The target was U6 snRNA-associated Sm-like protein LSm5.

Target sequence: MASQILPLELVDKCVGSKIWVVMKGEKEFSGTLVGFDDYVNMVLEDVTEYDGSGEQVKLKKILLNGNNICMLIPGGFGEEGS

Starting antibody Fv, numbered sequentially along each chain: VH: QVQLVQSGAEVKKPGSSVKVSCKASGYTFTDHVINWVRQAPGQGLEWMGWIIPSNGFAYYNPKFKGRVTITADKSTSTAYMELSSLRSEDTAVYYCARQNRPTLLGYWGQGTTVTVSS VL: DIVMTQSPDSLAVSLGERATINCRSSQSFNDDDGRTLLEWYQQKPGQPPKLLIYKVSNRASGVPDRFSGSGSGTDFTLTISSLQAEDVAVYYCFHVYNFFRTFGGGTKVEIK

In silico complex, binder last:
């Protein structure tokens, strides 16, 4: 189980909204939370990936393994504007 | 550019309520949560809660237990914090703040001074 | 409920000397997988706080290398290796655990 103290009903309030996911290591993702399971494996859409180098990669849909998630932050991360 | 502009200073009597506004500009309002933080004179920072503007869900520090209500108006890109049953201890500067990678509180409003005195 | 306790409440340090600020979390369990994050903020009078350190030990952009963070479990430290005049401020730790957020009580740093 990813975390027994994580109140999954609170994560459910983020479904359909932007969420910021901080992974173990340097990767971070910002995308719309489509759904998740009891282990906090989650599907994101319209995703921006940050890999720690300053590069951002756009992805349409990803599956994130709950075991590799460090932190969940409601709302997306900002993008550098022009 | 991202800006958070708050309503002006308020003087209130004990037992009344105050509602502070935070108008956001320079970004898609519904993409980010707004946090509320307060600071009493000469005291530390205290996190009050946050709101998801897209659906209106707010999460609160239990210390404020039913006295605080955080809302958002998508049509005006404005978040609100209302604190009821005011006490003199609620005298503080109230800030709204938005996340900006890598920090959770990267953009701050200018602060709103609320003074509660009899 | 997680309480962050900072020590000391205030600290006077001579220019060029090391300042050390401690932050302790009341929560006894920490996920070994790093689900608890800690940040350090600097606040000067009349200004909102400014980020110094994120994820325990990473300096934010533009933060001088004299600032460093360390720690694990329940105990965390901010160190200013050589205090400068512009470092006079109040320093806060800020703890994030999933949806809950909390500040430490603050440490005022002054020049001796």
């Amino acid at each position: 189980m990813a975390s027994q103290i994580l109140p999954l009903e609170l994560v459910d309030k983020c479904v359909g909204s932007k969420i910021w996911v901080v992974m173990k290591g340097e990767k971070e993702f910002s995308g719309t939370l489509v759904g998740f399971d009891d282990y906090v494996n989650m599907v994101l859409e319209d995703v921006t990936e940050y890999d720690g180098s300053g590069e951002q990669v756009k992805l349409k849909k990803i599956l994130l393994n709950g075991n590799n998630i460090c932190m969940l932050i409601p709302g997306g991360f900002g993008e550098e504007g022009s | 550019q991202v800006q958070l502009v708050q309503s002006g200073a308020e003087v209130k009597k004990p037992g009344s309520s105050v509602k502070v506004s935070c108008k956001a500009s320079g970004y898609t309002f519904t993409d980010h949560v707004i946090n509320w933080v307060r600071q009493a004179p000469g005291q530390g920072l205290e996190w009050m809660g946050w709101i998801i503007p897209s659906n209106g869900f707010a999460y609160y520090n239990p210390k404020f237990k039913g006295r605080v209500t955080i809302t958002a108006d998508k049509s005006t890109s404005t978040a609100y914090m209302e604190l009821s049953s005011l006490r003199s201890e609620d005298t503080a500067v109230y800030y709204c703040a938005r996340q900006n990678r890598p920090t959770l509180l990267g953009y701050w409003g200018q602060g709103t001074t609320v003074t509660v005195s009899s | 409920d997680i309480v962050m306790t900072q020590s000391p409440d205030s600290l006077a340090v001579s220019l060029g000397e090391r300042a050390t600020i401690n932050c302790r979390s009341s929560q006894s369990f920490n996920d070994d997988d790093g689900r608890t994050l800690l940040e350090w903020y600097q606040q000067k009078p009349g200004q909102p706080p400014k980020l110094l350190i994120y994820k325990v030990s990473n300096r934010a952009s533009g933060v001088p290398d004299r600032f460093s963070g360390s720690g694990s479990g329940t105990d965390f430290t901010l160190t200013i290796s050589s205090l400068q005049a512009e470092d006079v401020a109040v320093y806060y730790c800020f703890h994030v655990y999933n949806f809950f957020r909390t500040f430490g009580g603050g440490t005022k740093v002054e020049i001796k």

All structures and binding outcomes described here were computed, not measured.

## Step 1: VH 101 and VL 29

The starting design, the first template, received VH p.Arg101Lys and VL p.Phe29Ile. VH Arg101, in CDR-H3, had packed against target Trp20, Tyr50 and Phe77 and formed a salt bridge with Glu28; VL Phe29 had no steady contact.

The mutant was a poorer predicted binder and was dropped. VH Lys101 only grazed target Phe77 and Glu79, and VL Ile29 made no steady contact. Lysine kept the charge but not the salt bridge, perhaps for want of arginine's reach and flat guanidinium group, though the VL mutation may also have contributed.

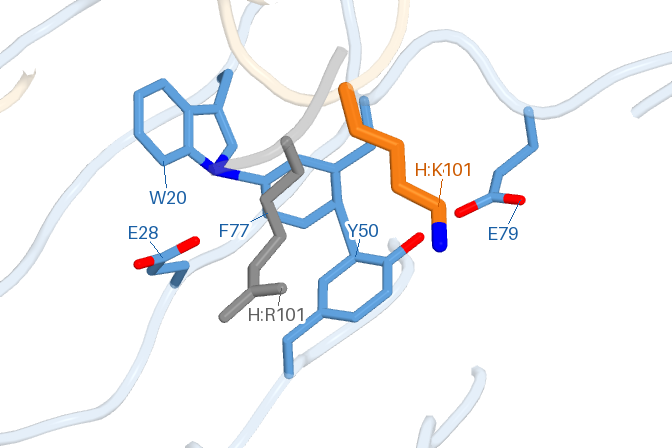
VH p.Arg101Lys near target Trp20, Glu28, Tyr50 and Phe77, with the old side chain gray, the new one orange and target residues blue. In every panel, a dashed line is a polar contact in that particular model; the discussion ignores those that don't recur across predictions.

## Step 2: VL 101

VL p.Arg101Tyr replaced a CDR-L3 arginine that had only brushed target Ile73 and Pro74.

The modelled interface improved, and this design became the template. The tyrosine made equally faint contact, while VL Arg35 gained packing on target Val22 and a salt bridge with Glu26. An aromatic ring may have suited the nonpolar surroundings better than a charge, but its own contacts did not explain the gain.

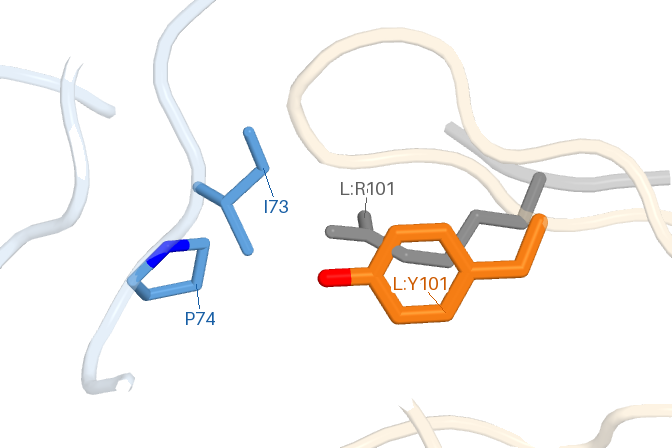
VL p.Arg101Tyr beside target Ile73 and Pro74.

## Step 3: VH 57 and VL 98

VH p.Phe57Trp was combined with VL p.Asn98Val. VH Phe57, in CDR-H2, had rested on target helix residues Leu10 and Lys13. VL Asn98, in CDR-L3, had packed on target Leu6 and Met71 and hydrogen-bonded to the Leu72 backbone.

The pair was predicted to impair binding and was discarded. The pose shifted: VH Trp57 added target Ile5 to the old contacts, but VL Val98 scarcely reached Leu10. Losing the asparagine's hydrogen bond was a plausible cause, although this step could not separate the mutations.

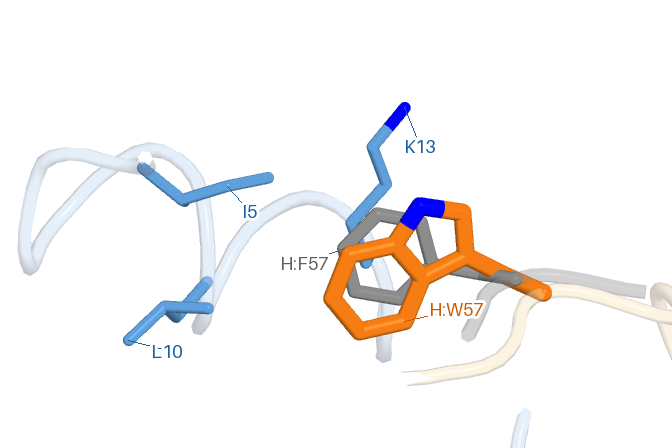
VH p.Phe57Trp with target Ile5, Leu10 and Lys13.

## Step 4: VL 98

VL p.Asn98Val was next made alone, again replacing the residue that touched target Leu6, Met71 and the Leu72 backbone.

Predicted binding weakened, so the template stayed. VL Val98 packed only on target Pro7. Valine's side chain cannot hydrogen-bond, and the asparagine's grip on the target strand probably mattered more than added hydrophobicity.

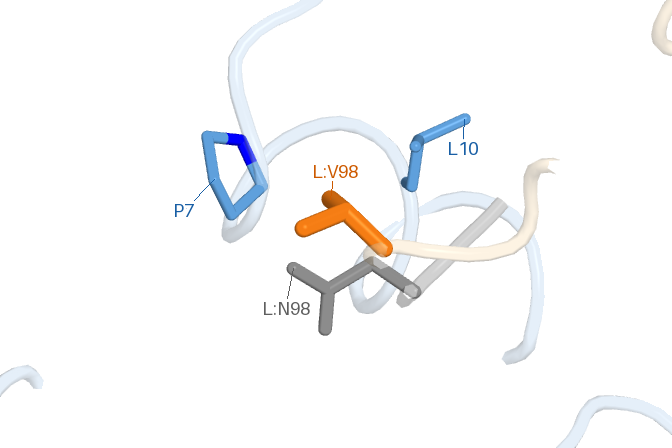
VL p.Asn98Val near target Pro7 and Leu10, with the old binder laid onto the new pose.

## Step 5: VL 35 and VL 99

This step paired VL p.Arg35Gln with VL p.Phe99Trp. VL Arg35, in CDR-L1, had contacted target Val22 and Gly25 and formed salt bridges with Glu26 and Glu28. VL Phe99, in CDR-L3, had lain against target Leu10, Val11, Cys14 and Pro74.

Together they were predicted to be harmless but no help, and were not kept. VL Gln35 gave up the salt bridges but hydrogen-bonded to the backbone of target Met23 and Gly25. VL Trp99 kept the packing and bonded to the target Leu72 backbone, which VL Asn98 released. Gains and losses may have cancelled.

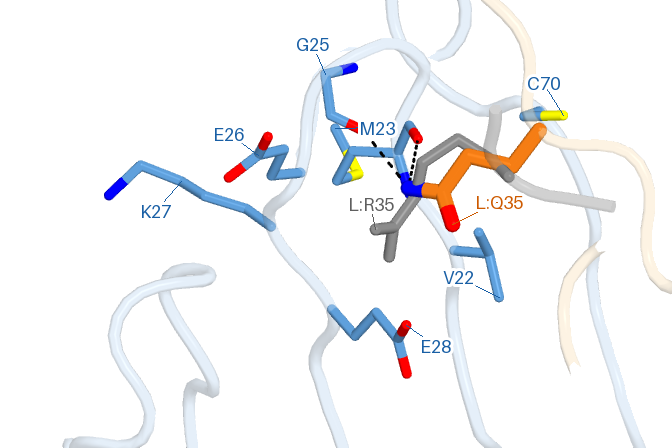
VL p.Arg35Gln with target Val22, Met23, Gly25, Glu26 and Glu28.

## Step 6: VH 101

VH p.Arg101His replaced the arginine that paired with target Glu28, packed on Trp20, Tyr50, Gly76 and Phe77, and made backbone hydrogen bonds to Phe77 and Glu79.

Predicted binding was about the same, and the template was retained. The pose shifted, yet VH His101 still packed on the target's aromatic residues and hydrogen-bonded to Glu28. A flat, polar side chain could apparently stand in without a salt bridge.

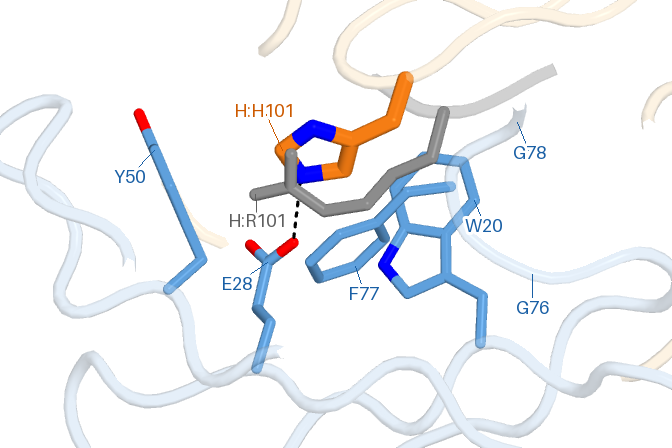
VH p.Arg101His among target Trp20, Glu28, Tyr50 and Phe77.

## Step 7: VH 57 and VH 102

VH p.Phe57Ala came with VH p.Pro102His. The phenylalanine had covered target Leu10 and Lys13, while the CDR-H3 proline had only grazed Trp20.

The modelled interface deteriorated, and both were dropped. VH Ala57 touched only target Lys13, and VH His102 had no steady contact. Either reduced packing on the helix or the loss of proline's loop rigidity could have been responsible.

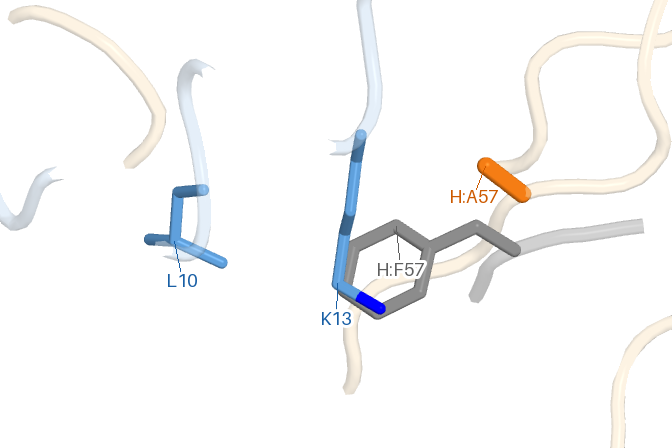
VH p.Phe57Ala beside target Leu10 and Lys13.

## Step 8: VH 32 and VH 106

The mutations were VH p.His32Tyr and VH p.Gly106Leu. VH His32, in CDR-H1, had packed on target Phe77; VH Gly106, in CDR-H3, had no steady contact.

This design was a better predicted binder and became the template. VH Tyr32 packed on target Gly76 and Phe77 and hydrogen-bonded to the Phe77 backbone, whereas VH Leu106 made no steady contact. Tyrosine's ring and hydroxyl plausibly suited the exposed backbone of the target's glycine-rich tail. Leucine might also have stiffened CDR-H3, so neither could be credited alone.

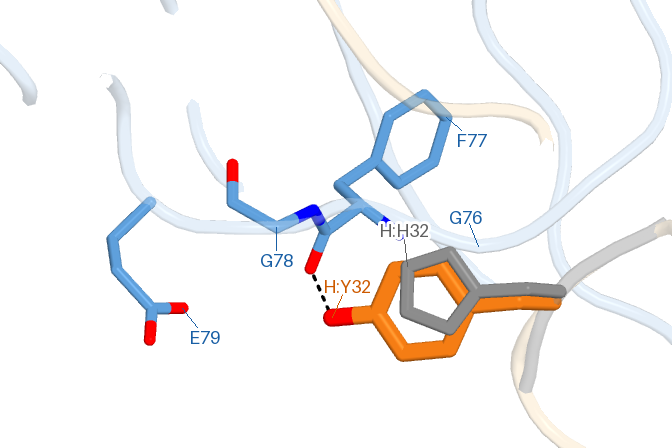
VH p.His32Tyr against target Gly76, Phe77, Gly78 and Glu79.

## Step 9: VL 98

VL p.Asn98Arg replaced the asparagine that packed on target Leu6 and Met71 and bonded to the Leu72 backbone.

The result was a far poorer predicted binder, and it was discarded. VL Arg98 merely brushed target Pro7. Next door, VL Tyr97 lost target Met71 and VL Phe99 lost Cys14. As with valine, the backbone bond disappeared, and the long, charged side chain seemed to unsettle its neighbors too.

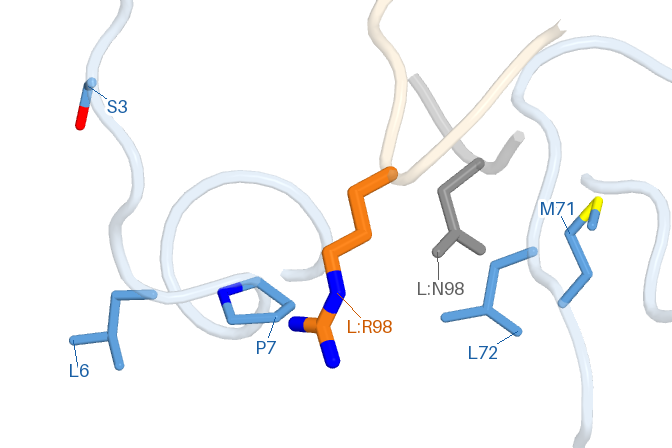
VL p.Asn98Arg near target Leu6, Pro7, Met71 and Leu72.

## Step 10: VH 107

VH p.Tyr107His altered a CDR-H3 residue with no steady target contact.

The modelled interface neither improved nor deteriorated, and the template stayed. The histidine made no steady contact either, so little probably depended on this side chain in that pose.

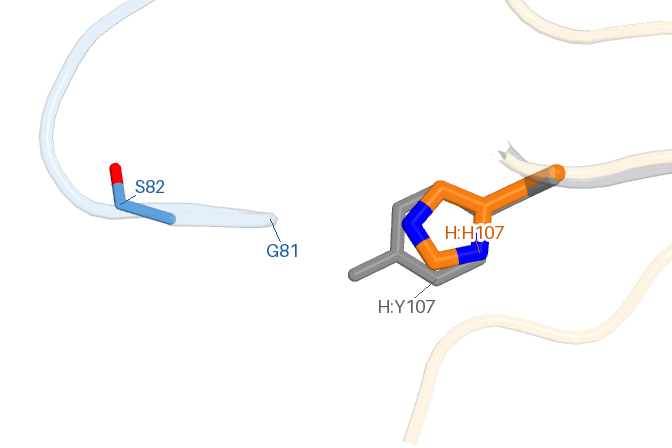
VH p.Tyr107His with target Gly81 and Ser82.

## Step 11: VH 101

VH p.Arg101Leu removed the arginine that packed on target Trp20 and Tyr50 and paired with Glu28.

It was predicted to be harmful and was not kept. VH Leu101 packed on target Trp20, Ile73, Gly75, Gly76 and Phe77 and made backbone hydrogen bonds to Gly76 and Gly78. Broader packing apparently could not replace the polar link to target Glu28, which histidine had preserved.

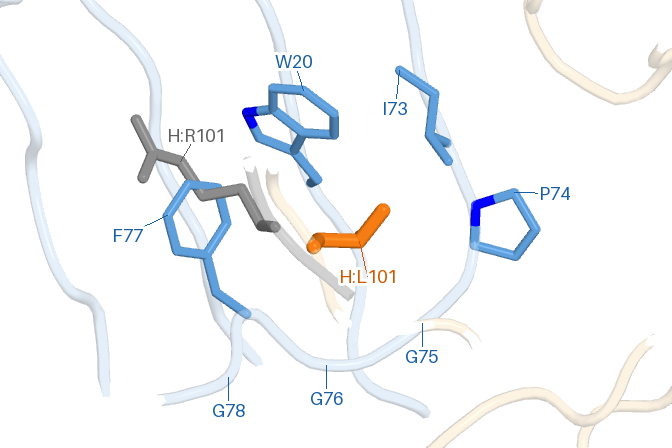
VH p.Arg101Leu with target Trp20, Ile73, Gly75, Gly76 and Phe77.

## Step 12: VH 102 and VL 97

VH p.Pro102His was paired with VL p.Tyr97Leu. The proline had lightly touched target Trp20 and Glu80, and the CDR-L3 tyrosine had packed on Met71.

The modelled interface deteriorated sharply, and the pair was dropped. VH His102 packed on target Trp20 and hydrogen-bonded to Glu28, while VL Leu97 hardly reached Met71. Losing the ring against methionine may have been costly, but VH His102 had also appeared in an earlier poorer design, so the cause remained uncertain.

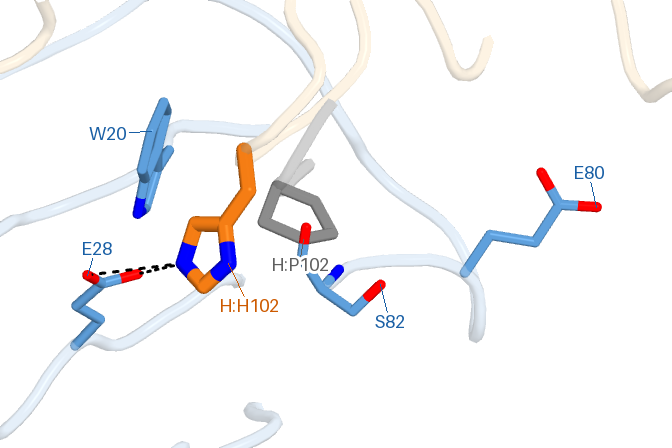
VH p.Pro102His near target Trp20, Glu28 and Glu80.

## Step 13: VH 104

VH p.Leu104Phe enlarged a CDR-H3 residue that was only just touching target Trp20 and Ile73.

The mutation was predicted to improve binding and was carried into the template. VH Phe104 packed on both residues, probably because its ring filled space over these hydrophobic strand positions that leucine had left open. VH Thr103 and VH Leu106 also gained contact with target Glu79.

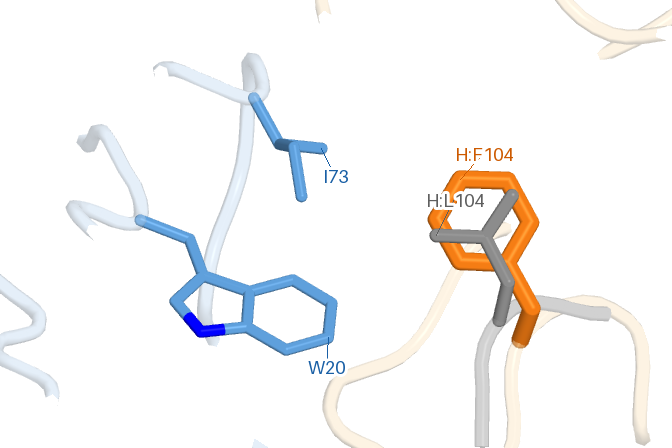
VH p.Leu104Phe against target Trp20 and Ile73.

## Step 14: VH 27

VH p.Tyr27Glu changed a CDR-H1 residue that had no steady target contact.

The mutant was a poorer predicted binder, so the tyrosine stayed. VH Glu27 made no steady contact either, but VH Tyr32, Arg101 and Thr103 lost contacts with target Gly78, Gly76 and Glu79, respectively. The tyrosine may have supported the loop's shape, or the new charge may have repelled the target's acidic tail.

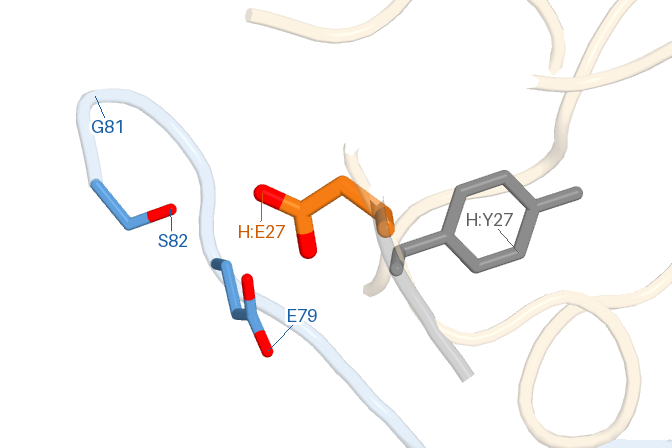
VH p.Tyr27Glu with target Glu79, Gly81 and Ser82.

## Step 15: VH 26

VH p.Gly26Glu replaced the adjacent CDR-H1 glycine, which also lacked steady contact.

This was predicted to be harmless, without benefit, and was not adopted. Contacts were unchanged, suggesting that acidic charge was tolerated at this peripheral position.

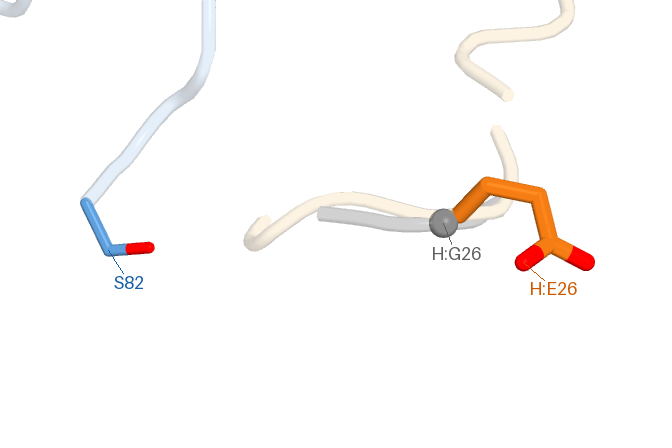
VH p.Gly26Glu with target Ser82.

## Step 16: VH 31 and VH 101

VH p.Asp31Lys was combined with VH p.Arg101Phe. The CDR-H1 aspartate had packed on target Phe77. The arginine had contacted target Trp20, Tyr50, Gly76 and the Phe77 backbone and paired with Glu28.

The pair was predicted to impair binding severely and was discarded. VH Lys31 formed a salt bridge with target Glu80. VH Phe101 packed on target Trp20, Glu28, Ile73 and Phe77 but offered the glutamate no polar partner. That echoed the leucine result, although the lysine's share was unknown.

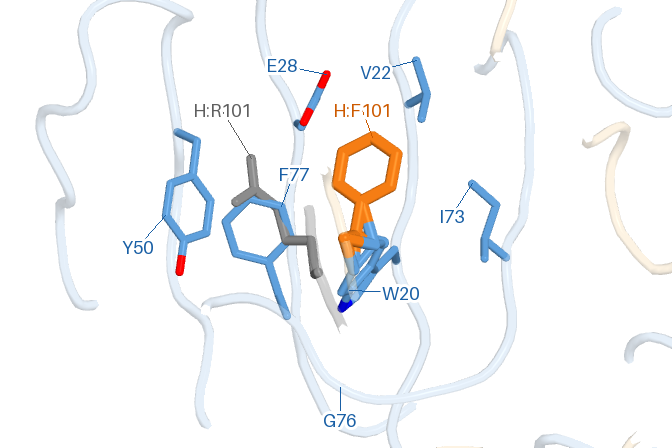
VH p.Arg101Phe among target Trp20, Glu28, Tyr50, Ile73 and Phe77.

## The resulting design

The best design came from step 13 and carried VL p.Arg101Tyr, VH p.His32Tyr, VH p.Gly106Leu and VH p.Leu104Phe. It was a far better predicted binder than the start, with a confidently modelled interface.

Final sequence: VH: QVQLVQSGAEVKKPGSSVKVSCKASGYTFTDYVINWVRQAPGQGLEWMGWIIPSNGFAYYNPKFKGRVTITADKSTSTAYMELSSLRSEDTAVYYCARQNRPTFLLYWGQGTTVTVSS VL: DIVMTQSPDSLAVSLGERATINCRSSQSFNDDDGRTLLEWYQQKPGQPPKLLIYKVSNRASGVPDRFSGSGSGTDFTLTISSLQAEDVAVYYCFHVYNFFYTFGGGTKVEIK

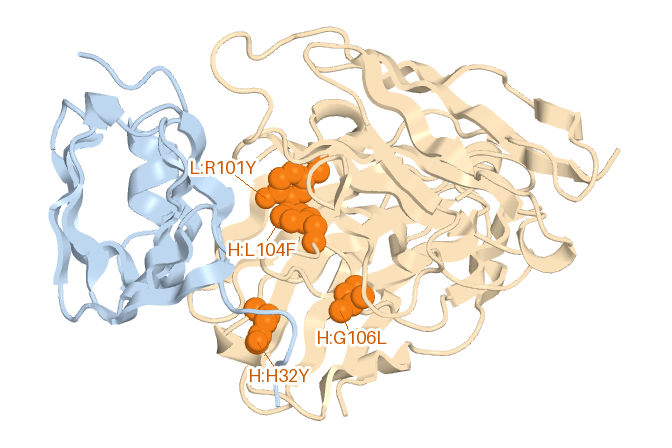
The final complex, with the target pale blue, the binder pale orange and side chains that differ from the start as orange spheres.

## What the predictions favored

On the target's strands, the predictions favored a flat, polar side chain at VH 101 that could lie against target Trp20 and Tyr50 while bonding to Glu28; arginine and histidine both served. Phenylalanine was preferred to leucine at VH 104, over target Trp20 and Ile73. At VL 98, asparagine, which bonded to the target Leu72 backbone, was preferred to valine or arginine.

Aromatic residues covered the remaining hydrophobic surface: VH Trp50 and VL Phe99 at target Pro74, VH Phe57 and Tyr59 along the helix, and VL Tyr97 at target Met71. The target's tail was held by VH Tyr32 and CDR-H3. Tyrosine was also favored at VL 101 and VH 27, despite little or no direct contact.

The predictions argued against lysine or purely nonpolar residues at VH 101, and less certainly against shrinking VH Phe57 or VL Tyr97 or replacing VH Pro102; of these, only leucine at VH 101 was tested alone. Extra contacts did not make a better predicted binder when the polar link to target Glu28 or the Leu72 backbone was given up.